The surface that this antibody Fv covered on KhpA, an RNA-binding protein from candidate-phyla bacteria, ran from a group of helices across to a neighbouring strand. The helices presented isoleucine and arginine side chains, while the strand offered exposed backbone, with a glutamate just beyond its end.

Target sequence: MKDLLDYIVKSLASKPDAVQITEETEGDTVNLSLSVAPEDMGMVIGKSGQTIRSIRKLLIARAMAENSNLRVNLNLVEVK

Starting binder: VH: EVTLKESGPALVKPTQTLTLTCTFSGFSLSADYVTAGWIRQPPGKALEWLANIDSNDKKHYNPSLKNRLTISKDTSKNQVVLTMTNMDPVDTATYYCARLLAEVFNVWGQGTMVTVSS VL: DIQMTQSPSSLSASVGDRVTITCLASEDISDEVAWYQQKPGKAPKLLIYAASQLQSGVPSRFSGSGSGTDYTLTISSLQPEDFATYYCQQYYSDTVTFGGGTKVEIK

Predicted structure:
Amino acid sequence: MKDLLDYIVKSLASKPDAVQITEETEGDTVNLSLSVAPEDMGMVIGKSGQTIRSIRKLLIARAMAENSNLRVNLNLVEVK
Amino acid sequence: EVTLKESGPALVKPTQTLTLTCTFSGFSLSADYVTAGWIRQPPGKALEWLANIDSNDKKHYNPSLKNRLTISKDTSKNQVVLTMTNMDPVDTATYYCARLLAEVFNVWGQGTMVTVSS
Amino acid sequence: DIQMTQSPSSLSASVGDRVTITCLASEDISDEVAWYQQKPGKAPKLLIYAASQLQSGVPSRFSGSGSGTDYTLTISSLQPEDFATYYCQQYYSDTVTFGGGTKVEIK
């Protein structure tokens, strides 16, 4: 899961070296925390959240192809 | 920490125009991924969405109220403003501003009670 | 305009109970639903978004499920602090709508 998210986000980010992803599995839930450079927040979110919603749907589809039991929780970390 | 605070009159007479201001602290409205919105709640009743304004200054309004609402933002003051014309006692409610990050209202102000009465 | 029909409008439950609240959208909203908790005199607090995504800091006893038009908020073991009113909200449309709310009361 982490590798797919990393590939997608780094492919889109203007500062791919600032991309950080944490993956933790809790029961049947995979929790992904994504951090990007502040200038990449708008790109990752997209208009009306369309981009991050699409990324989440791809992660869910990957999880279904590998193991139909996992719930995918994608959190975008707000940079201060 | 991101916080929002609504300010404006607590009492408005029928037919008057209500102006509410939402002030953001700990976050800039100039960020290109932020939407701000207004939601109201009459005493004991459900939440009712009023308006959103996005980072590109695109505005969306509740269709049943669109002729009475204007939303704007002033990024230099880190403020969002709602104007509602021709107030009526049925508009008595708590008015909330909220920040929409990504897809949802993830930070809400405390709300301000507005009473519309003679 | 997308209508959100929330049921029940109120329920009574005991601490430790499993509570289920449903929302029916008037059209397919493609998982673009959020759930909020509101305590008296307080602003709503986001619990769930995208039908099943748990907001950071929300206890894991809260879960969301559903697809298409039918969505559910579940509290697996009700705690004293969970007595509140719950609202669903669709954001599939540019014009946001909320459900009518479900008041969860102590039995």
């Amino acid at each position: 899961m982490k590798d797919l998210l990393d590939y997608i986000v780094k492919s889109l980010a203007s500062k791919p070296d600032a991309v950080q992803i944490t993956e933790e599995t809790e029961g049947d839930t995979v929790n992904l925390s994504l951090s990007v450079a502040p200038e990449d927040m708008g790109m990752v979110i997209g208009k009306s959240g369309q981009t991050i919603r699409s990324i989440r749907k791809l992660l869910i589809a990957r999880a279904m192809a590998e193991n139909s039991n996992l719930r995918v929780n994608l959190n975008l970390v707000e940079v201060k | 920490e991101v916080t929002l605070k609504e300010s404006g009159p607590a009492l408005v007479k029928p037919t008057q125009t209500l102006t509410l201001t939402c002030t953001f602290s700990g976050f800039s409205l100039s960020a290109d991924y932020v939407t701000a919105g207004w939601i109201r709640q009459p005493p004991g009743k459900a939440l009712e969405w009023l308006a959103n304004i996005d980072s590109n200054d695109k505005k969306h309004y509740n269709p049943s109220l669109k002729n009475r609402l204007t939303i704007s933002k002033d990024t230099s003051k880190n403020q969002v403003v709602l104007t509602m014309t021709n107030m009526d006692p049925v508009d008595t409610a708590t008015y909330y501003c909220a920040r929409l990050l990504a897809e949802v209202f993830n930070v809400w102000g405390q709300g301000t009670m507005v009473t519309v009465s003679s | 305009d997308i209508q959100m029909t929330q049921s029940p409008s109120s329920l009574s439950a005991s601490v430790g109970d499993r509570v289920t609240i449903t929302c029916l959208a008037s059209e397919d909203i493609s998982d673009e639903v959020a759930w909020y908790q509101q305590k008296p005199g307080k602003a709503p607090k986001l619990l769930i978004y995208a039908a099943s995504q748990l907001q950071s800091g929300v206890p894991s006893r809260f879960s969301g499920s559903g697809s298409g038009t039918d969505y559910t908020l579940t509290i697996s073991s009700l705690q004293p602090e969970d007595f509140a009113t719950y609202y669903c909200q669709q954001y599939y449309s540019d014009t946001v709508t909320f459900g009518g709310g479900t008041k969860v009361e102590i039995k």

All structures and outcomes here came from computational prediction, not measurement, and real binding may differ. Numbering is sequential along each chain. Binder residues carry VH or VL, and unlabelled residues belong to the target.

At the start, VH Tyr33 lay against Met41, Gly42 and Ile45, with VH Leu101 and VH Ala102 also on Ile45. Salt bridges joined VH Arg99 to Glu78, VH Glu103 to Arg56, and VL Glu32 to Arg53. VL Tyr49, VL Gln53 and VL Leu54 hydrogen-bonded along the strand from Val72 to Leu74. Each mutant was built on and compared with the template, meaning the best design so far.

Applied to the template, VH p.Asp32Tyr/p.Arg99Phe was predicted to disfavor binding strongly. VH Asp32 had only grazed Gly42, whereas VH Arg99 had paired with Glu78. The mutant could not be placed reliably on the target. Loss of that charge pair was a plausible cause, but the substitutions were not tested separately.

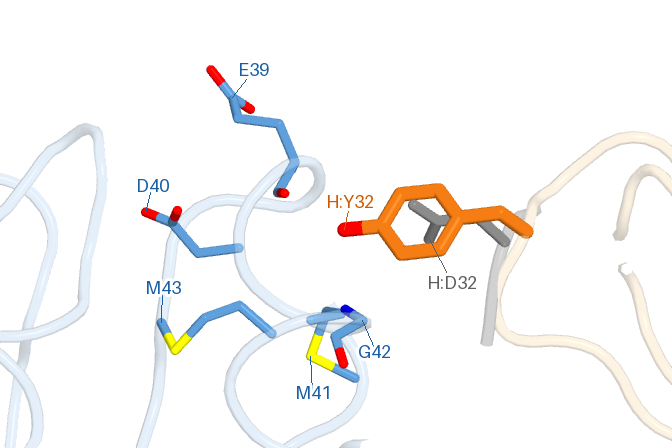
VH p.Asp32Tyr is overlaid on the template's pose near Met41 and Gly42, with the old side chain gray, the new one orange and target residues blue. These views use one predicted model apiece and draw its polar contacts as dashes; some don't hold up in repeat predictions, and the text doesn't count them.

Swapping in VH p.Tyr33Phe/p.Arg99Lys/p.Glu103Tyr gave a much weaker predicted binder. Together these removed the hydroxyl from the ring beside Met41, shortened the partner of Glu78 and neutralized the partner of Arg56. With no trustworthy pose, the damage could not be traced to any one change.

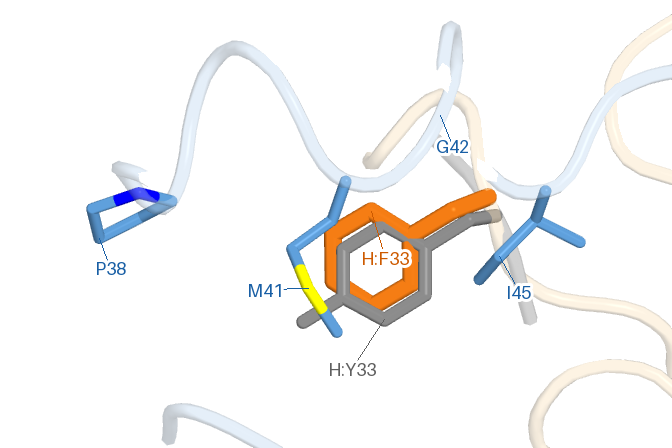
VH p.Tyr33Phe is shown with Pro38, Met41, Gly42 and Ile45.

Once VL p.Ser30Val was made, the modelled interaction stayed about as strong as the template's. Neither serine nor valine held a steady target contact from this CDR-L1 position, which probably explained the tolerance. The substitution was not kept.

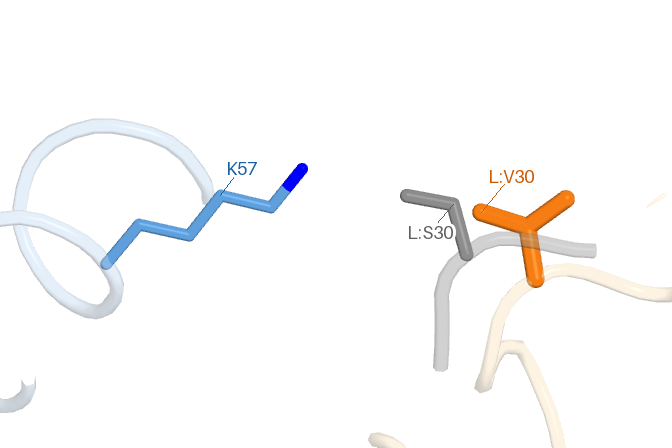
VL p.Ser30Val is shown with Lys57.

On the template, VL p.Ser52Asn was computed to be binding-neutral. This CDR-L2 serine had brushed Arg71 and Asn73, and asparagine merely brushed Asn73. Exchanging small polar groups at the rim apparently mattered little, and the template stood.

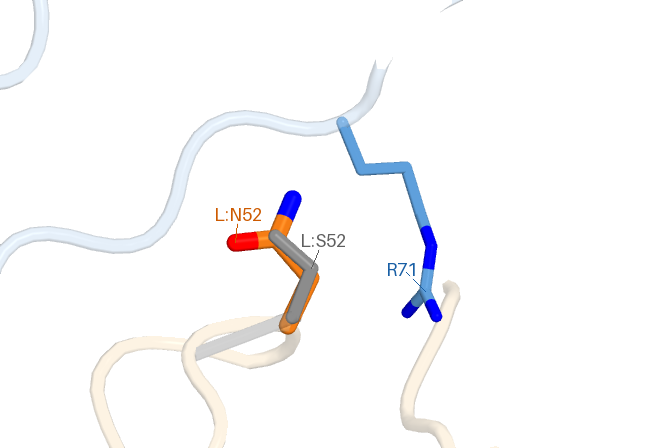
VL p.Ser52Asn is shown with Arg71.

With VH p.Glu103Gln swapped in, the Fv was expected to bind much like the template. The neutral amide gave up the salt bridge to Arg56 and rested on Ser48, while VL Tyr49 gained a hydrogen bond to Asn75. Either the bridge was worth little from this position or the new contacts offset it. Glutamate was retained.

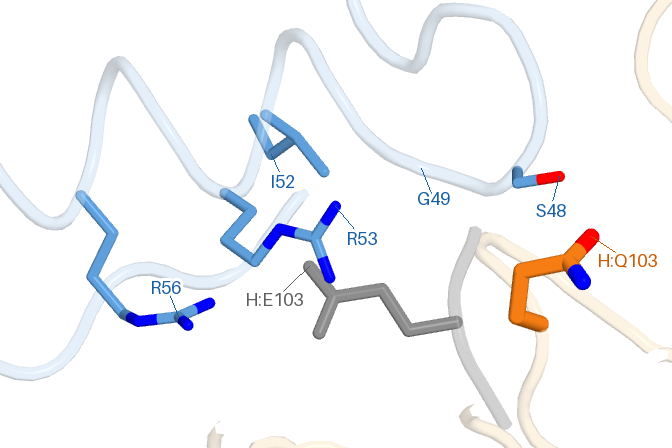
VH p.Glu103Gln is shown with Ser48, Arg53 and Arg56.

Once VH p.Ala102Glu was made, the predicted interaction was greatly strengthened. Alanine at this CDR-H3 position had touched only Ile45. Glutamate lay against both Ile45 and Ile52 and formed a salt bridge with Arg56, so its methylenes seemed to suit the isoleucines while its carboxylate met the charge beside them. Around it, VH Glu103 settled on Ser48, VL Tyr49 hydrogen-bonded to Arg56, and the VL Ser30 backbone bonded to Arg53. This mutant became the template.

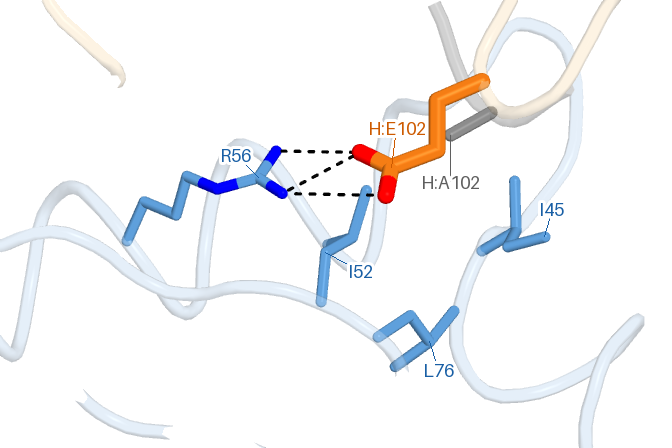
VH p.Ala102Glu is shown with Ile45, Ile52, Arg56 and Leu76.

Applied to that template, VH p.Glu102Ala/p.Glu103Gly with VL p.Ser30Lys strongly disfavored modelled binding. Alanine lost the Arg56 bridge and scarcely reached the isoleucines, glycine left Ser48, and lysine did not keep the backbone bond to Arg53. The reversal at VH 102 was probably costly by itself, given the preceding mutant.

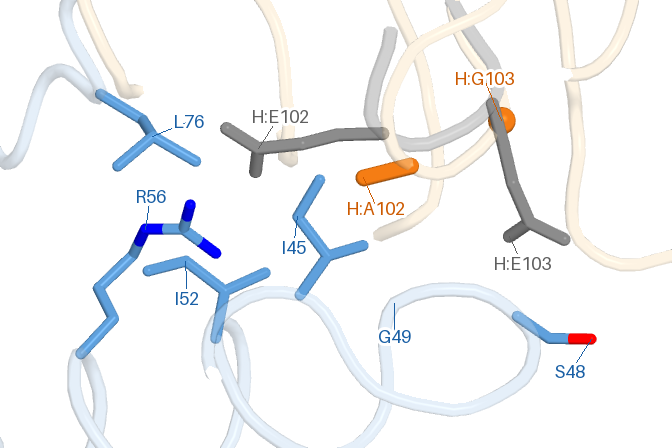
VH p.Glu102Ala/p.Glu103Gly is shown with Ile45, Ser48, Ile52 and Arg56.

Swapping in VH p.Leu101Asp/p.Glu102Pro with VL p.Leu54Ile produced a weaker predicted binder. Aspartate put a negative charge close to Glu78, and proline kept the isoleucine packing but could not pair with Arg56. The pose shifted, and VL Ile54 lacked the backbone hydrogen bonds that leucine had made to Asn73 and Asn75. Any of these could have contributed.

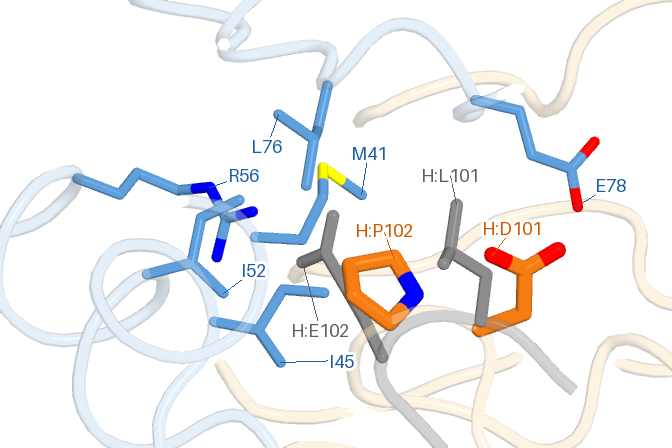
VH p.Leu101Asp/p.Glu102Pro is shown with Ile45, Ile52, Arg56 and Glu78.

Once VH p.Tyr33Met and VL p.Ser30Gln/p.Gln53Tyr were made, the computed interaction was severely undermined. VH Tyr33 had covered Met41 and Ile45, VL Ser30 had bonded to Arg53, and VL Gln53 had hydrogen-bonded to Arg56 and the backbone of Val72 and Leu74. A bulky phenol might not reproduce an amide's bonding, but the mutant's placement was too uncertain to tell.

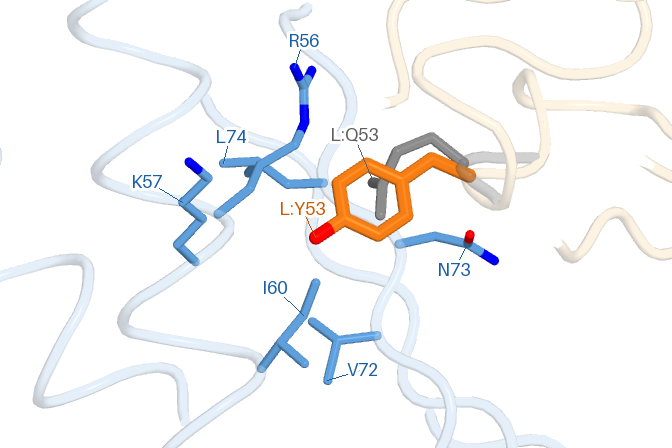
VL p.Gln53Tyr is overlaid on the template's pose near Arg56, Val72 and Leu74.

Introduced into the template, VH p.Tyr33Arg with VL p.Tyr49Asp was expected to disfavor binding heavily. Both exchanged a packed ring for a charge. VH Tyr33 had faced nonpolar side chains, while VL Tyr49, a framework residue, had leaned on Arg56 and hydrogen-bonded to it, to Asn75 and to the Leu74 backbone. Aspartate was probably too short to do the same, although no dependable pose emerged.

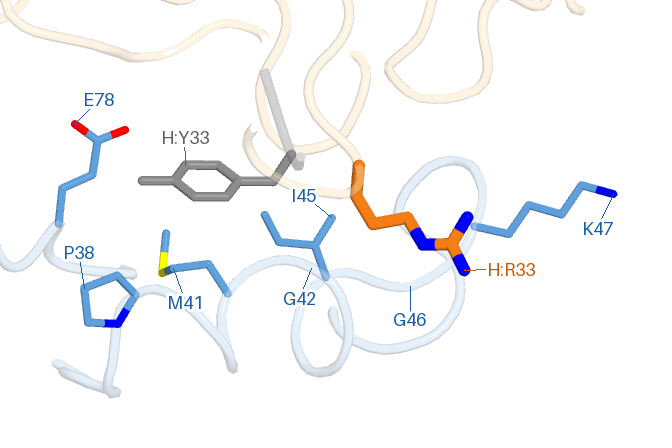
VH p.Tyr33Arg is shown with Pro38, Met41, Ile45 and Glu78.

With VH p.Glu102Lys and VL p.Ser52Thr swapped in, the Fv ended up a far weaker binder in the prediction. Lysine still touched Ile52 but lost Ile45 and the Arg56 bridge, and VL Tyr49 lost its bonds to Arg56 and Asn75. Threonine, like serine, only skimmed Asn73, so charge reversal beside the arginine was the likelier cause.

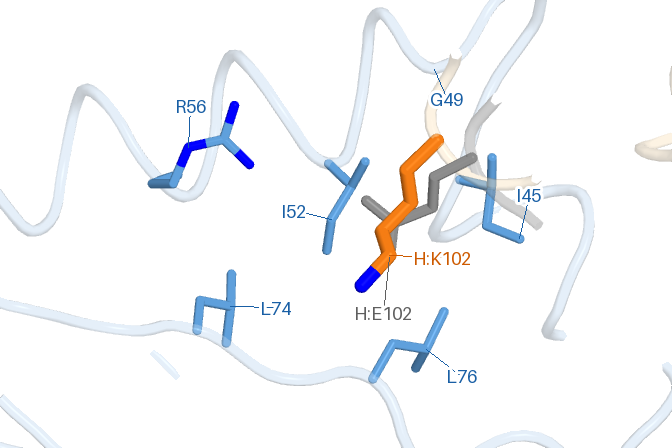
VH p.Glu102Lys is shown with Ile45, Ile52 and Arg56.

Once VH p.Ala31Tyr/p.Glu102Val and VL p.Val96Trp were made, the modelled interaction was greatly weakened. The tyrosine found Pro38, while VL 96 had no steady target contact before or after. Valine preserved packing on Ile45 and Ile52, but Arg56 lost its salt bridge and its hydrogen bond to VL Tyr49. This suggested that nonpolar contact alone was insufficient at VH 102, though the other substitutions may have contributed.

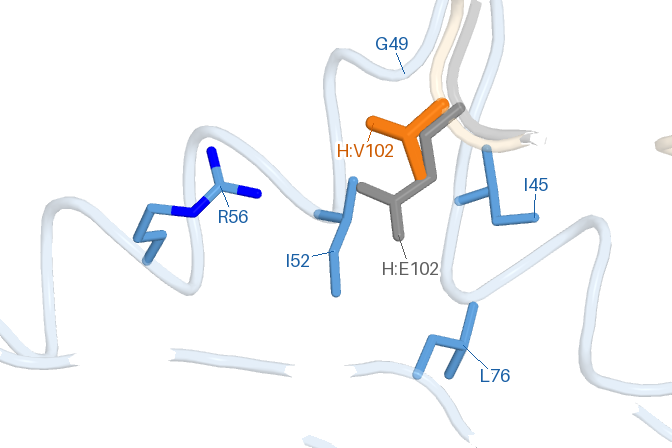
VH p.Glu102Val is shown with Ile45, Ile52 and Arg56.

Applied to the template, VH p.Glu103Thr with VL p.Tyr49Leu/p.Gln53Leu sharply disfavored predicted binding. Threonine stayed on Ser48, but leucine side chains could not hydrogen-bond to the strand or Arg56. VL Leu49 hardly reached Arg56, and VL Leu53 lay on Asn73 and Asn75. The Fv moved, and VH Glu102 lost its packing on Ile45, consistent with those polar groups having held the pose.

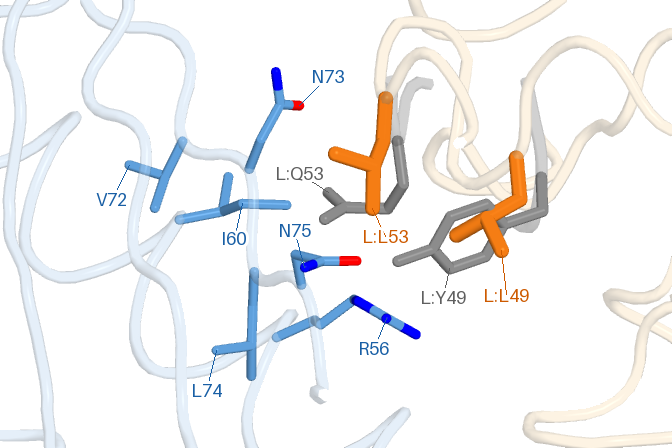
VL p.Tyr49Leu/p.Gln53Leu is shown with Arg56 and the strand from Val72 to Asn75.

Swapping in VH p.Glu102Gln and VL p.Ser30Tyr left a binder computed to be weaker. Glutamine kept the isoleucine contacts but replaced the Arg56 salt bridge with a hydrogen bond, hinting that charge mattered as well as shape. However, the backbone bond from VL 30 to Arg53 also disappeared, as did bonds from VL Tyr49 to Arg56 and Asn75, so the charge was not isolated as the cause.

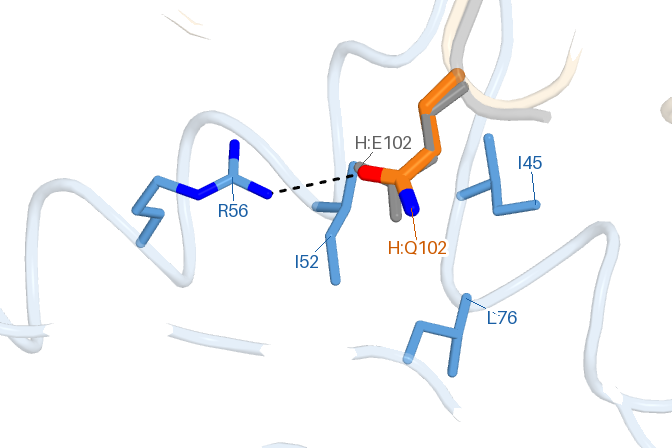
VH p.Glu102Gln is shown with Ile45, Ile52, Arg56 and Leu76.

Once VL p.Ser30Asp/p.Glu32Tyr was made, the predicted interaction was strengthened. At VL 32, tyrosine traded the salt bridge with Arg53 for packing against that arginine and a hydrogen bond to the Ser48 backbone. Aspartate kept the backbone bond to Arg53 and may have replaced the lost negative charge nearby. Elsewhere, VH Tyr33 left Ile45 and bonded to Glu78. Both substitutions were carried forward.

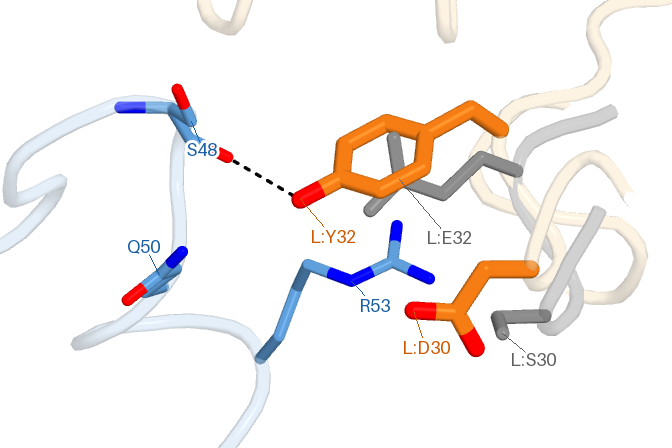
VL p.Ser30Asp/p.Glu32Tyr is shown with Ser48, Gln50 and Arg53.

Added to this template, VH p.Ala31Tyr with VL p.Val33Leu/p.Ser52Asn was predicted to favor binding. The CDR-H1 tyrosine reached Pro38, where alanine had made no lasting contact. VH Tyr33 joined it there, giving up its bond to Glu78, and VH Phe27 packed against that glutamate. VL Leu33 stayed off the target and VL Asn52 only grazed Asn73. The new ring was thus the likeliest contributor, although it was never tested alone and had not rescued the mutant carrying VH Val102. All three substitutions entered the template.

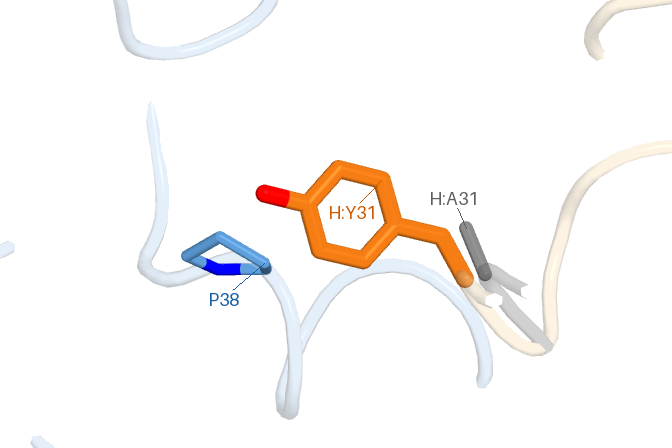
VH p.Ala31Tyr is shown with Pro38.

With VL p.Gln53Asp swapped in, the Fv was expected to bind far more weakly. Aspartate gained a salt bridge to Arg56 but lost glutamine's packing there and its hydrogen bonds to the Val72 and Leu74 backbone. Being shorter and lacking a side-chain donor, it apparently could not hold the strand, and the added charge pair did not compensate. Glutamine was retained.

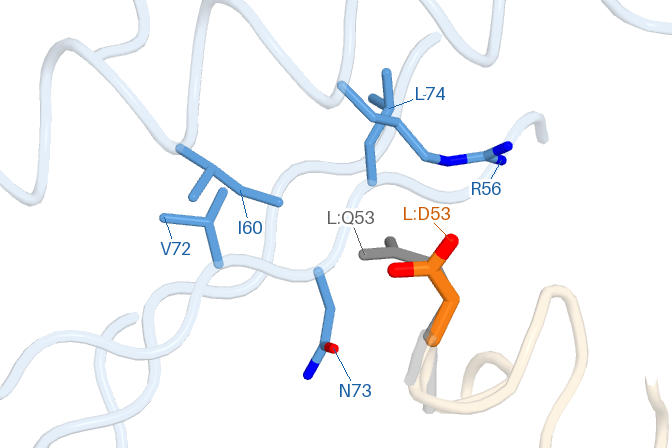
VL p.Gln53Asp is shown with Arg56, Val72, Asn73 and Leu74.

The best design overall carried VH p.Ala31Tyr/p.Ala102Glu and VL p.Ser30Asp/p.Glu32Tyr/p.Val33Leu/p.Ser52Asn. It was predicted to bind far better than the start, through a confidently modelled interface in which VL Asp30 also formed a salt bridge with Arg53.

Final binder: VH: EVTLKESGPALVKPTQTLTLTCTFSGFSLSYDYVTAGWIRQPPGKALEWLANIDSNDKKHYNPSLKNRLTISKDTSKNQVVLTMTNMDPVDTATYYCARLLEEVFNVWGQGTMVTVSS VL: DIQMTQSPSSLSASVGDRVTITCLASEDIDDYLAWYQQKPGKAPKLLIYAANQLQSGVPSRFSGSGSGTDYTLTISSLQPEDFATYYCQQYYSDTVTFGGGTKVEIK

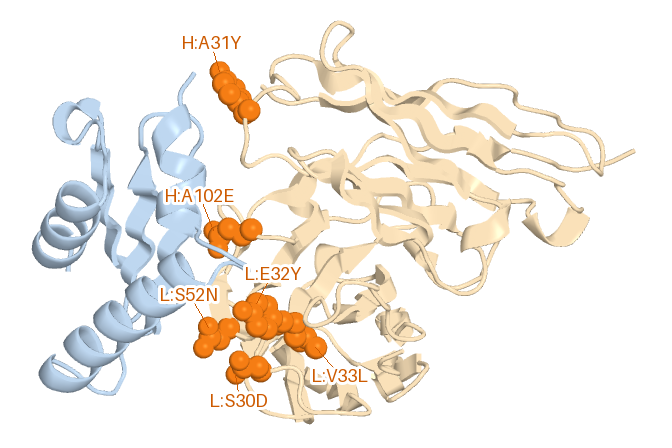
The final complex is shown with the target pale blue, the binder pale orange and the side chains that differ from the start as orange spheres.

Against this target, the predictions most clearly favored glutamate at VH 102, to cross Ile45 and Ile52 and pair with Arg56, and glutamine at VL 53, to bond with the strand backbone. Combined substitutions also supported tyrosine at VL 49 between Arg56 and the strand, an acid at VL 30 with tyrosine at VL 32 around Arg53, tyrosines at VH 31 and VH 33 over the Pro38 and Met41 patch, and arginine at VH 99 opposite Glu78. The predictions disfavored mutants that neutralized or reversed the charge at VH 102, placed an acid beside Glu78, or gave up hydrogen bonds to the strand, even in exchange for a new salt bridge.